# Changing a nanobody residue by residue against a BrnT family toxin

The surface this nanobody covers on its target, a bacterial BrnT family toxin, is a largely hydrophobic stretch of helix, flanked by the N-terminal strand on one side and a pocket of loop and strand residues on the other. Charged side chains line its edges. All structures and binding outcomes described here come from computation, and none has been measured.

Target sequence: MDIELDTEKDAINRAKHGFPLALGLIVLENRVGDVADPREYVSEFGTEYRRLAFGMIGGRLFVCVYTMRGETYRLISVRKANKREQRTWLR

Starting nanobody: QVQLAESGGGLVQAGGSLRLSCAASGRNFYAVIVGWFRQAPGKERDFVAGIRSLGGKTYYADSVKGRFTITRDNYKNTLYLQMDSLKPEDTAVYYCKGSFIDLDTYQEYDVWGQGTLVTVSS

Predicted structure:
């Protein structure tokens, strides 16, 4: 498993969500769910397809958004799961 | 908070071997990446080797590739550096370093060990 943690994405995640992007590693290791993000993300380099991984950290459900580049996981963001997501994955 | 303790340093002749250990103690943490740095007298602290917790990918400075091997015992929370074919140029204080996440606060922090001296005689 190869994983990319971009310093720019880490800075954005810390500013926006208050968490280090590296928290997403724990989500991936302990996934209880992993689904495709139906939204398309277009950039100057083409269309990007994202996935949402759901995993427990310290008794709380987190969401890690990532994309695949070949076999490399490229982490985009990590945040606490909202109430709807909690109902879906924690029953 | 995590504490790191190195051991295994000492005096060895060129061509010899040593194994360094770094024990992590503490509770409720996740190790993101752990590794070894070294500092020769009058020089800056240089990267030697690292290992990522998830996936276990290893990284080596060019100067030690093929001679040093980093391994990790997840069960004991212990990091090892097997140093073979030692050269006088490997003489340095070796430091263990880790990047961790506190599972209570979800914040990332770095920890350094106190260092262990390796002396390689010609």
């Amino acid at each position: 498993m190869d994983i990319e943690l971009d310093t720019e994405k880490d800075a954005i995640n810390r500013a926006k969500h208050g968490f280090p992007l590296a928290l997403g590693l724990i989500v991936l290791e302990n996934r209880v769910g992993d689904v495709a993000d139906p939204r398309e993300y277009v950039s100057e380099f083409g269309t990007e397809y994202r996935r949402l991984a759901f995993g427990m950290i310290g008794g709380r459900l987190f969401v890690c958004v990532y994309t695949m580049r070949g076999e490399t996981y490229r982490l985009i963001s990590v945040r606490k799961a909202n109430k709807r997501e909690q109902r879906t994955w924690l029953r | 908070q995590v504490q790191l303790a190195e051991s295994g340093g000492g005096l060895v002749q060129a061509g010899g071997s040593l194994r360094l250990s770094c024990a992590a103690s503490g509770r409720n943490f996740y190790a993101v990446i752990v590794g070894w740095f070294r500092q020769a007298p009058g020089k800056e602290r240089d990267f030697v080797a690292g290992i990522r917790s998830l996936g276990g990918k290893t990284y080596y400075a060019d100067s030690v590739k093929g001679r040093f091997t980093i391994t990790r015992d997840n069960y004991k929370n212990t990091l090892y550096l097997q140093m073979d074919s030692l050269k006088p140029e490997d003489t340095a204080v070796y430091y263990c370093k880790g990047s961790f996440i506190d599972l209570d606060t979800y914040q990332e922090y770095d920890v350094w060990g106190q260092g262990t001296l390796v002396t390689v005689s010609s």

Residues are numbered sequentially along each chain, without an antibody numbering scheme. In the starting model, the nanobody's Tyr30 and Val32 in CDR1 and Ile101 in CDR3 rest on the helix, while Arg52 and Leu54 in CDR2 reach the N-terminal strand. Further along CDR3, Tyr106 occupies the pocket, and Gln107 and Glu108 make polar contacts nearby. Each mutant is made from, and compared with, the best design so far, called the template.

## 1. Tyrosine 30 to tryptophan

Changing tyrosine 30 to tryptophan improves predicted binding. The tyrosine lies against the target's Leu25 and Ile26 and hydrogen-bonds to Glu29. Tryptophan keeps all of this and also packs against Glu29. Its larger ring probably covers the helix better while still offering a hydrogen-bond donor. This mutant becomes the template.

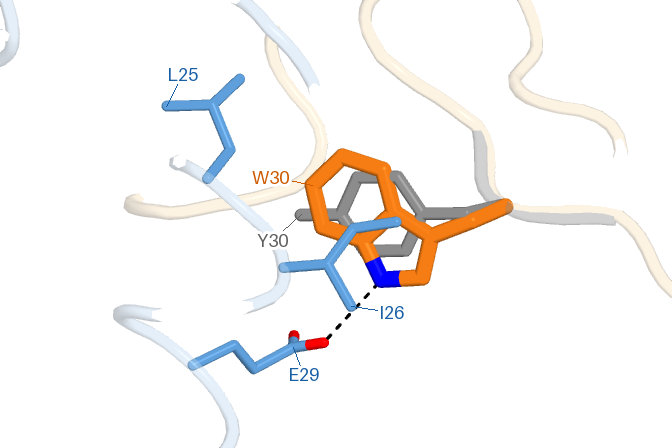
Tyrosine 30 to tryptophan, with the old side chain in gray, the new one in orange and the target's Leu25, Ile26 and Glu29 in blue. These views use one predicted model apiece and draw its polar contacts as dashes; the text follows the consensus of the predictions, so the two can differ.

## 2. Tyrosine 106 to leucine

With leucine in place of tyrosine 106, the mutant is far inferior by the score. The tyrosine sits among the target's Phe19, Leu23, Ile57 and Phe62 and hydrogen-bonds to the backbone of Ile57. No reliable pose emerges with leucine, which suggests that hydrophobicity alone cannot replace the ring and its hydroxyl.

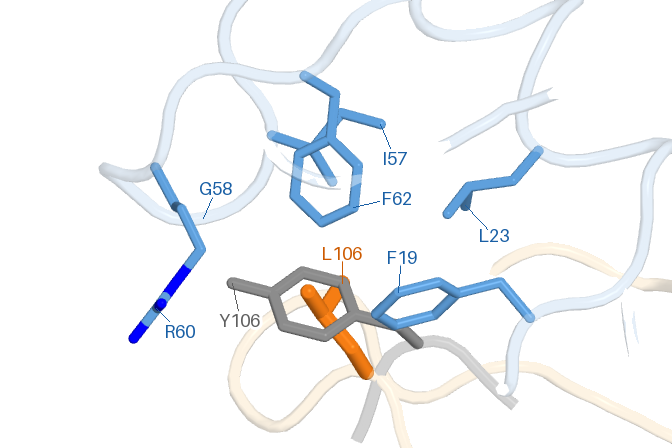
Tyrosine 106 to leucine, beside the target's Phe19, Leu23, Ile57 and Phe62.

## 3. Tyrosine 106 to aspartate

Changing tyrosine 106 to aspartate greatly reduces predicted binding. The complex cannot be modelled with confidence, so the new contacts are unknown. A short, charged side chain would be expected to leave the hydrophobic pocket underfilled and to pay heavily for shedding water.

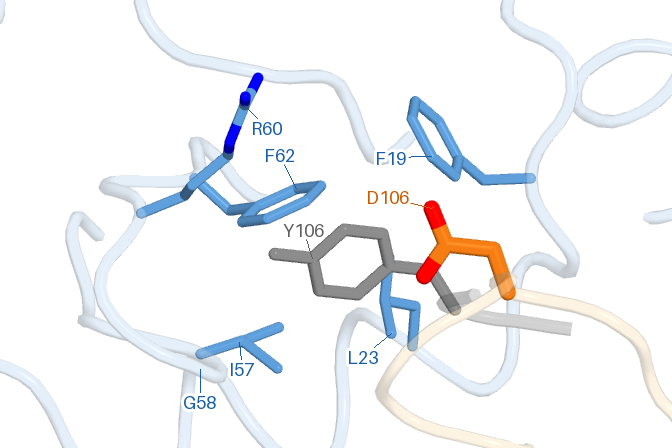
Tyrosine 106 to aspartate, laid onto the template's pose near the target's Phe19, Leu23, Ile57 and Phe62.

## 4. Isoleucine 101 to leucine

Predicted binding is essentially unchanged when isoleucine 101 becomes leucine. Both side chains touch Ala22, Leu23 and Ile26 on the target's helix, which seems to accept either branching pattern at this size. The template keeps isoleucine.

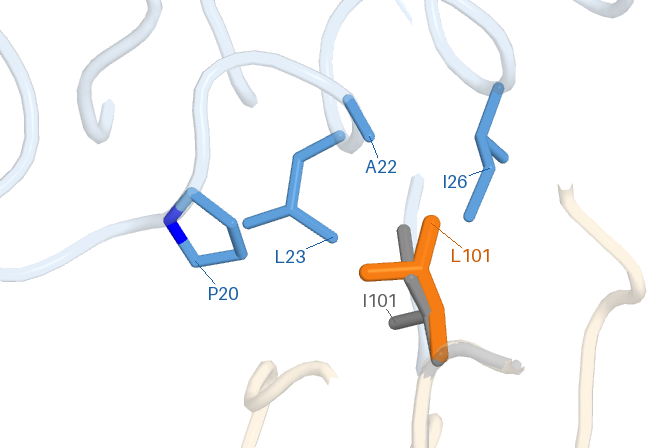
Isoleucine 101 to leucine, against the target's Ala22, Leu23 and Ile26.

## 5. Tryptophan 30 to phenylalanine

The mutant with tryptophan 30 changed to phenylalanine underperforms badly in silico. The ring still meets the target's Leu25 and Ile26, but both the packing and the hydrogen bond with Glu29 disappear. Phenylalanine lacks the donor that tyrosine and tryptophan share, so that bond probably matters.

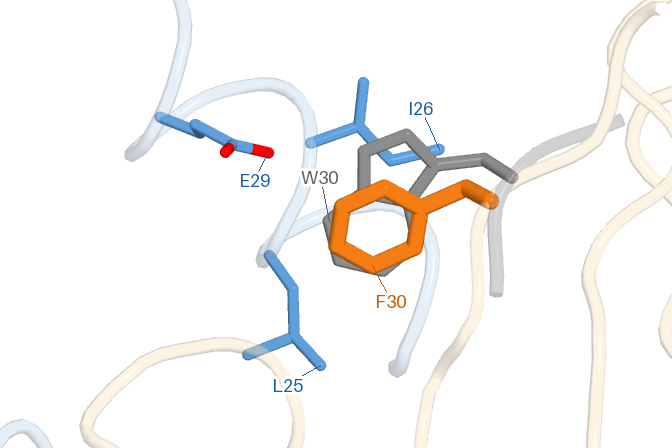
Tryptophan 30 to phenylalanine, with the target's Leu25, Ile26 and Glu29.

## 6. Tryptophan 30 to methionine

Replacing tryptophan 30 with methionine sharply reduces predicted binding, and the nanobody's placement becomes uncertain. Methionine is hydrophobic, but it has neither a broad, rigid face for the target's Leu25 and Ile26 nor a donor for Glu29, which may explain the loss.

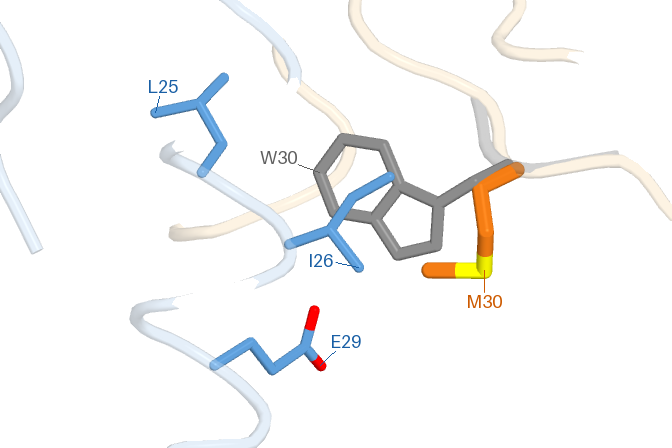
Tryptophan 30 to methionine, near the target's Leu25, Ile26 and Glu29.

## 7. Isoleucine 101 to phenylalanine

Isoleucine 101 to phenylalanine gives a mutant that is much inferior by the score. It has no dependable pose. Since leucine is tolerated, the likely difficulty is fitting a bulky ring into the space against the target's Ala22, Leu23 and Ile26.

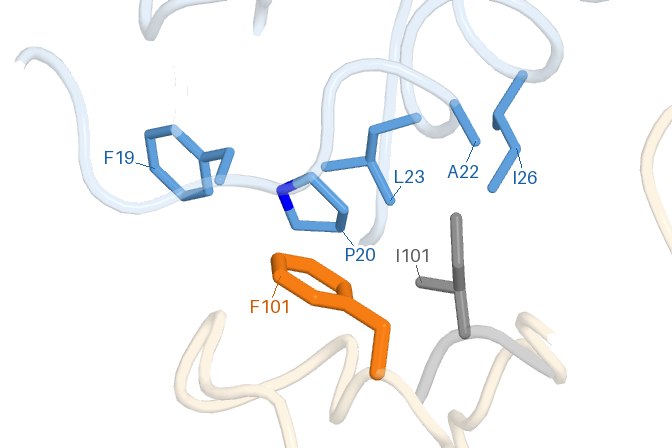
Isoleucine 101 to phenylalanine, by the target's Ala22, Leu23 and Ile26.

## 8. Serine 53 to arginine

With serine 53 changed to arginine, the mutant outperforms the template in silico. This CDR2 serine has no consistent contact with the target, whereas arginine reaches Glu29 and forms a salt bridge. The gain plausibly comes from putting an idle position to work on an acidic side chain. The new template carries Trp30 and Arg53.

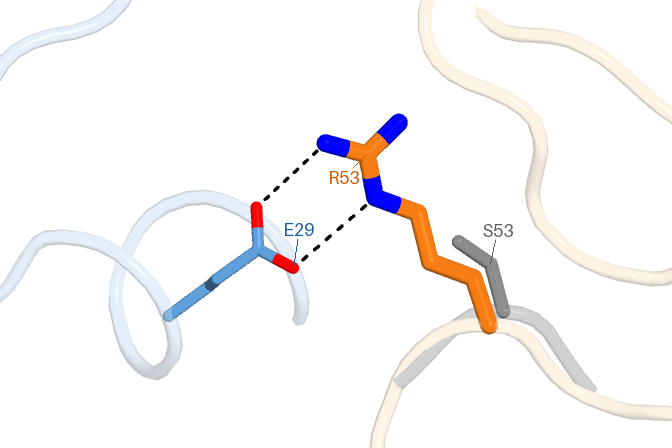
Serine 53 to arginine, with the target's Glu29.

## 9. Tyrosine 106 to valine

Predicted binding is greatly reduced by changing tyrosine 106 to valine, and no trustworthy pose is found. Valine is presumably too short to span the pocket between the target's Phe19 and Phe62, and its side chain cannot hydrogen-bond to the Ile57 backbone.

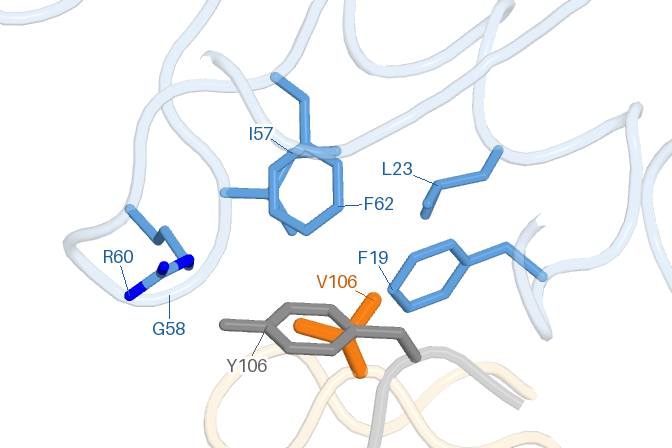
Tyrosine 106 to valine, beside the target's Phe19, Leu23, Ile57 and Phe62.

## 10. Leucine 54 to phenylalanine

Changing leucine 54 to phenylalanine leaves the mutant about level with the template by the score. Leucine contacts the target's Met1, Ile3, Leu25 and Glu29, and the ring extends this to Leu28 and Tyr73. Elsewhere, the nanobody's Arg52 gains packing against the target's Ile3, and its Lys57 packs and forms a salt bridge with the target's Asp2. The contacts do not explain why these additions bring no gain. Leucine stays.

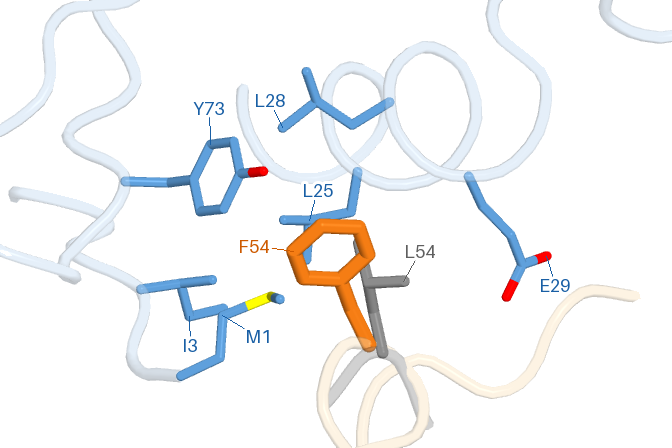
Leucine 54 to phenylalanine, among the target's Met1, Ile3, Leu25, Leu28, Glu29 and Tyr73.

## 11. Tryptophan 30 to histidine

The tryptophan 30 to histidine mutant underperforms by a wide margin in silico. Histidine keeps the hydrogen bond to the target's Glu29 but packs only against Ile26, and the nanobody's Ile101 loses touch with Ala22 and Leu23. Taken with phenylalanine, this suggests that position 30 needs a donor and a broad hydrophobic ring together.

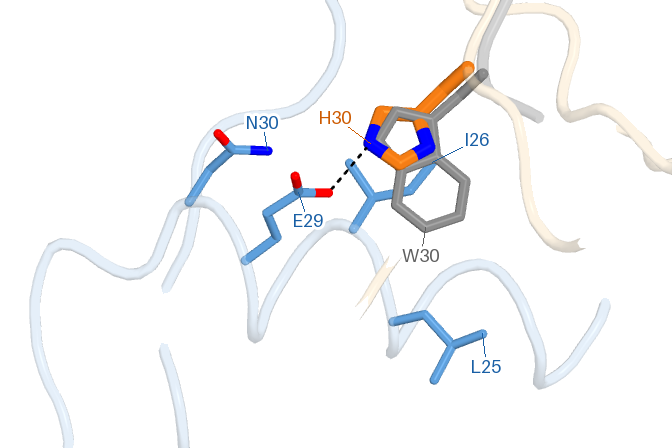
Tryptophan 30 to histidine, with the target's Leu25, Ile26, Glu29 and Asn30.

## 12. Tyrosine 106 to aspartate, with Arg53 present

Tyrosine 106 to aspartate, now made on the template containing Arg53, is far inferior by the score. Once more the pose is unresolved. The added salt bridge apparently cannot compensate for exchanging the pocket's aromatic ring for a charge.

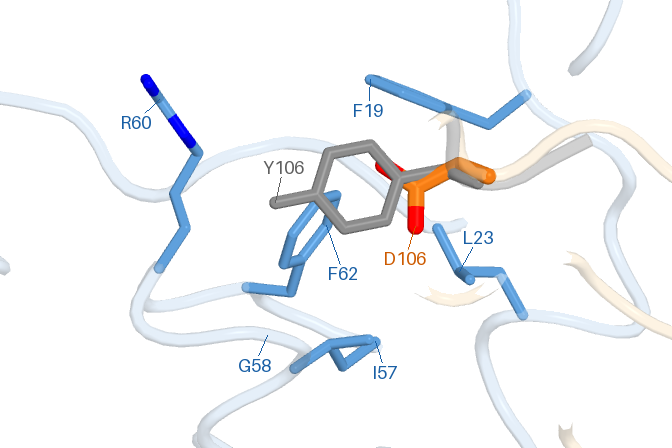
Tyrosine 106 to aspartate, superimposed on the template's pose by the target's Phe19, Leu23, Ile57 and Phe62.

## 13. Tryptophan 30 to lysine

Changing tryptophan 30 to lysine reduces predicted binding severely. Although its charge might seem suited to the target's Glu29, lysine contacts only Ile26. The nanobody's Ile101 also loses the target's Ala22, while its Lys57 gains a salt bridge to Asp2. A thin, flexible chain appears to be a poor substitute for a ring on this helix.

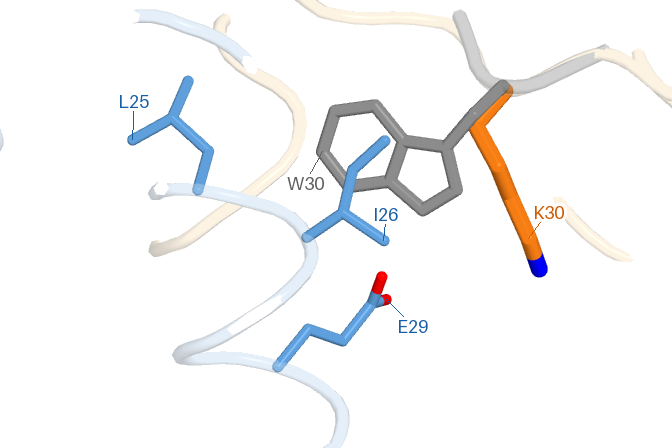
Tryptophan 30 to lysine, near the target's Leu25, Ile26 and Glu29.

## 14. Leucine 54 to lysine

With leucine 54 changed to lysine, the mutant strongly underperforms in silico. Lysine retains the target's Met1 and Ile3 but lets go of Leu25 and Glu29. Leucine and phenylalanine both link the N-terminal segment to the helix, a role that probably calls for a hydrophobic side chain.

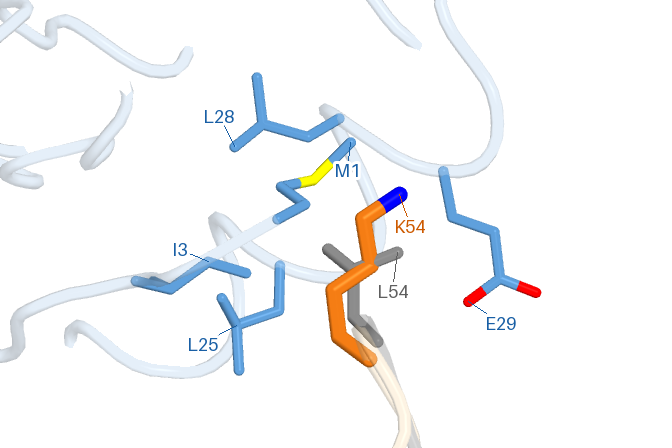
Leucine 54 to lysine, with the target's Met1, Ile3, Leu25, Leu28 and Glu29.

## 15. Glutamate 108 to aspartate

The glutamate 108 to aspartate mutant is superior by the score. Both acids form a salt bridge with the target's Arg14 and lie against Pro20, so the contacts alone do not account for the gain. The shorter side chain may hold the same pairing with less loss of flexibility. Asp108 joins Trp30 and Arg53 in the template.

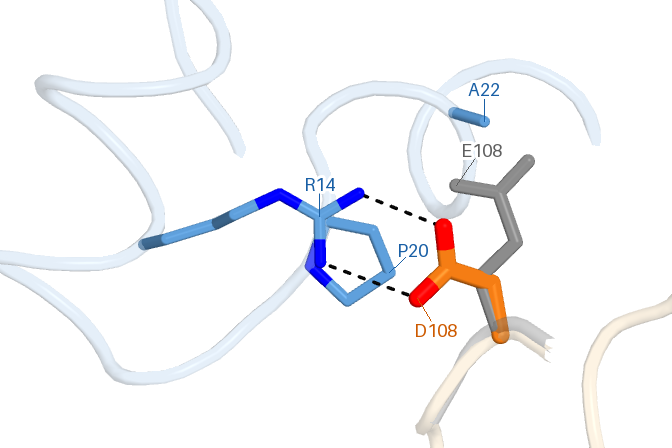
Glutamate 108 to aspartate, beside the target's Arg14, Pro20 and Ala22.

## 16. Leucine 54 to phenylalanine, with Asp108 present

On this template, leucine 54 to phenylalanine leaves predicted binding practically unchanged. The ring again adds the target's Leu28 and Tyr73 to leucine's contacts, and the nanobody's Arg52 gains packing against Ile3. The site seems to have room for a larger side chain without rewarding it, and leucine is retained.

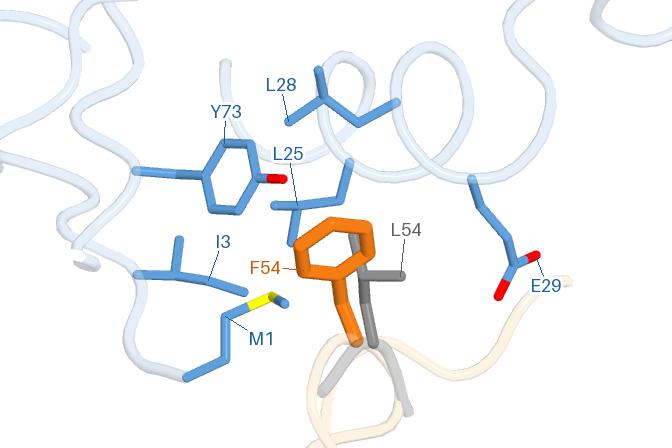
Leucine 54 to phenylalanine, next to the target's Met1, Ile3, Leu25, Leu28, Glu29 and Tyr73.

## 17. Leucine 103 to proline

Changing leucine 103 to proline makes the mutant markedly inferior by the score. This CDR3 leucine only grazes the target's Ile26, Ile57 and Gly58, and proline has no lasting contact. The larger effect is elsewhere: the nanobody's Trp30 loses Leu25 and all contact with Glu29, while Arg53 comes to lie against Ile26 and Glu29. Proline's constrained backbone may reshape CDR3 and shift how the other loops sit.

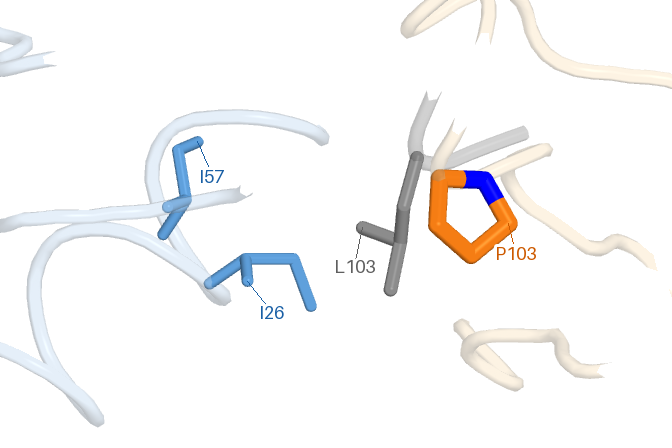
Leucine 103 to proline, near the target's Ile26 and Ile57.

## 18. Tyrosine 106 to serine

Predicted binding is heavily reduced when tyrosine 106 becomes serine, and the model settles on no convincing pose. Serine has a hydroxyl, but probably cannot carry it as far as the target's Ile57 backbone, and it offers almost nothing to fill the pocket.

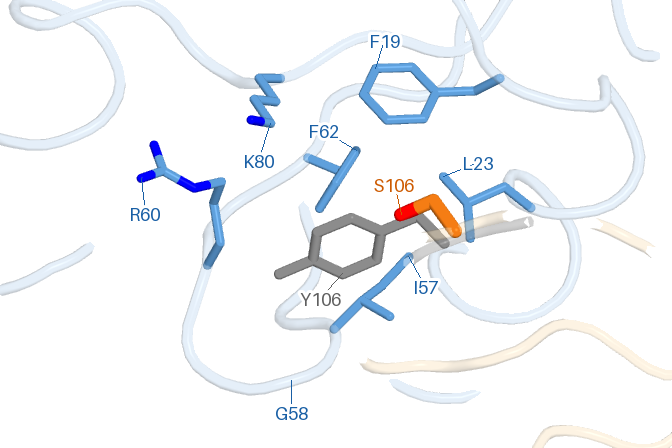
Tyrosine 106 to serine, laid onto the template's pose near the target's Phe19, Leu23, Ile57 and Phe62.

## The final design and what the target favors

The best design is mutant 15, which combines tyrosine 30 to tryptophan, serine 53 to arginine and glutamate 108 to aspartate. It far outperforms the starting nanobody in silico, and its interface is predicted with confidence.

Final nanobody: QVQLAESGGGLVQAGGSLRLSCAASGRNFWAVIVGWFRQAPGKERDFVAGIRRLGGKTYYADSVKGRFTITRDNYKNTLYLQMDSLKPEDTAVYYCKGSFIDLDTYQDYDVWGQGTLVTVSS

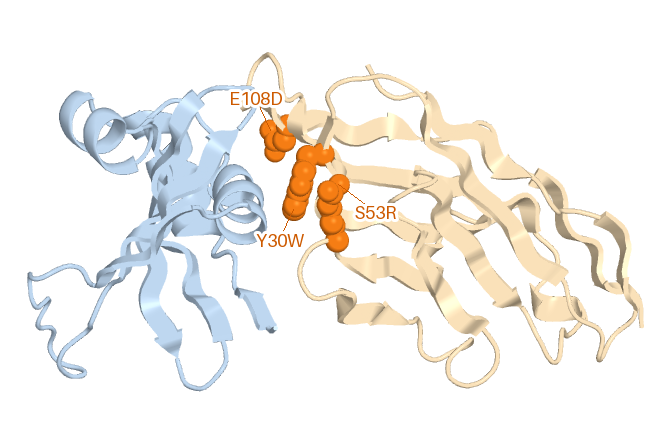
The final complex, with the target in pale blue, the nanobody in pale orange and the side chains that differ from the start as orange spheres.

The predictions favor an interface built on aromatic side chains that also hydrogen-bond. Nanobody position 30 does best with tryptophan, covering the target's Leu25 and Ile26 while bonding to Glu29. Position 106 favors tyrosine in the pocket of Phe19, Leu23, Ile57 and Phe62, although no other aromatic is tested there. Position 101 suits isoleucine or leucine, and position 54 leucine or phenylalanine.

At the edges, the models favor complementary charges: Arg53 for the target's Glu29, and Asp108 for its Arg14. The nanobody's Val32 on Ala22, and the hydrogen bonds from Arg52 and Gln107 to the backbones of the target's Ile3 and Gly18, persist but are never varied.

The predictions argue against smaller or charged residues at 106, a bulky ring at 101, lysine at 54, proline at 103, and any side chain at 30 that gives up either the broad ring or the hydrogen bond.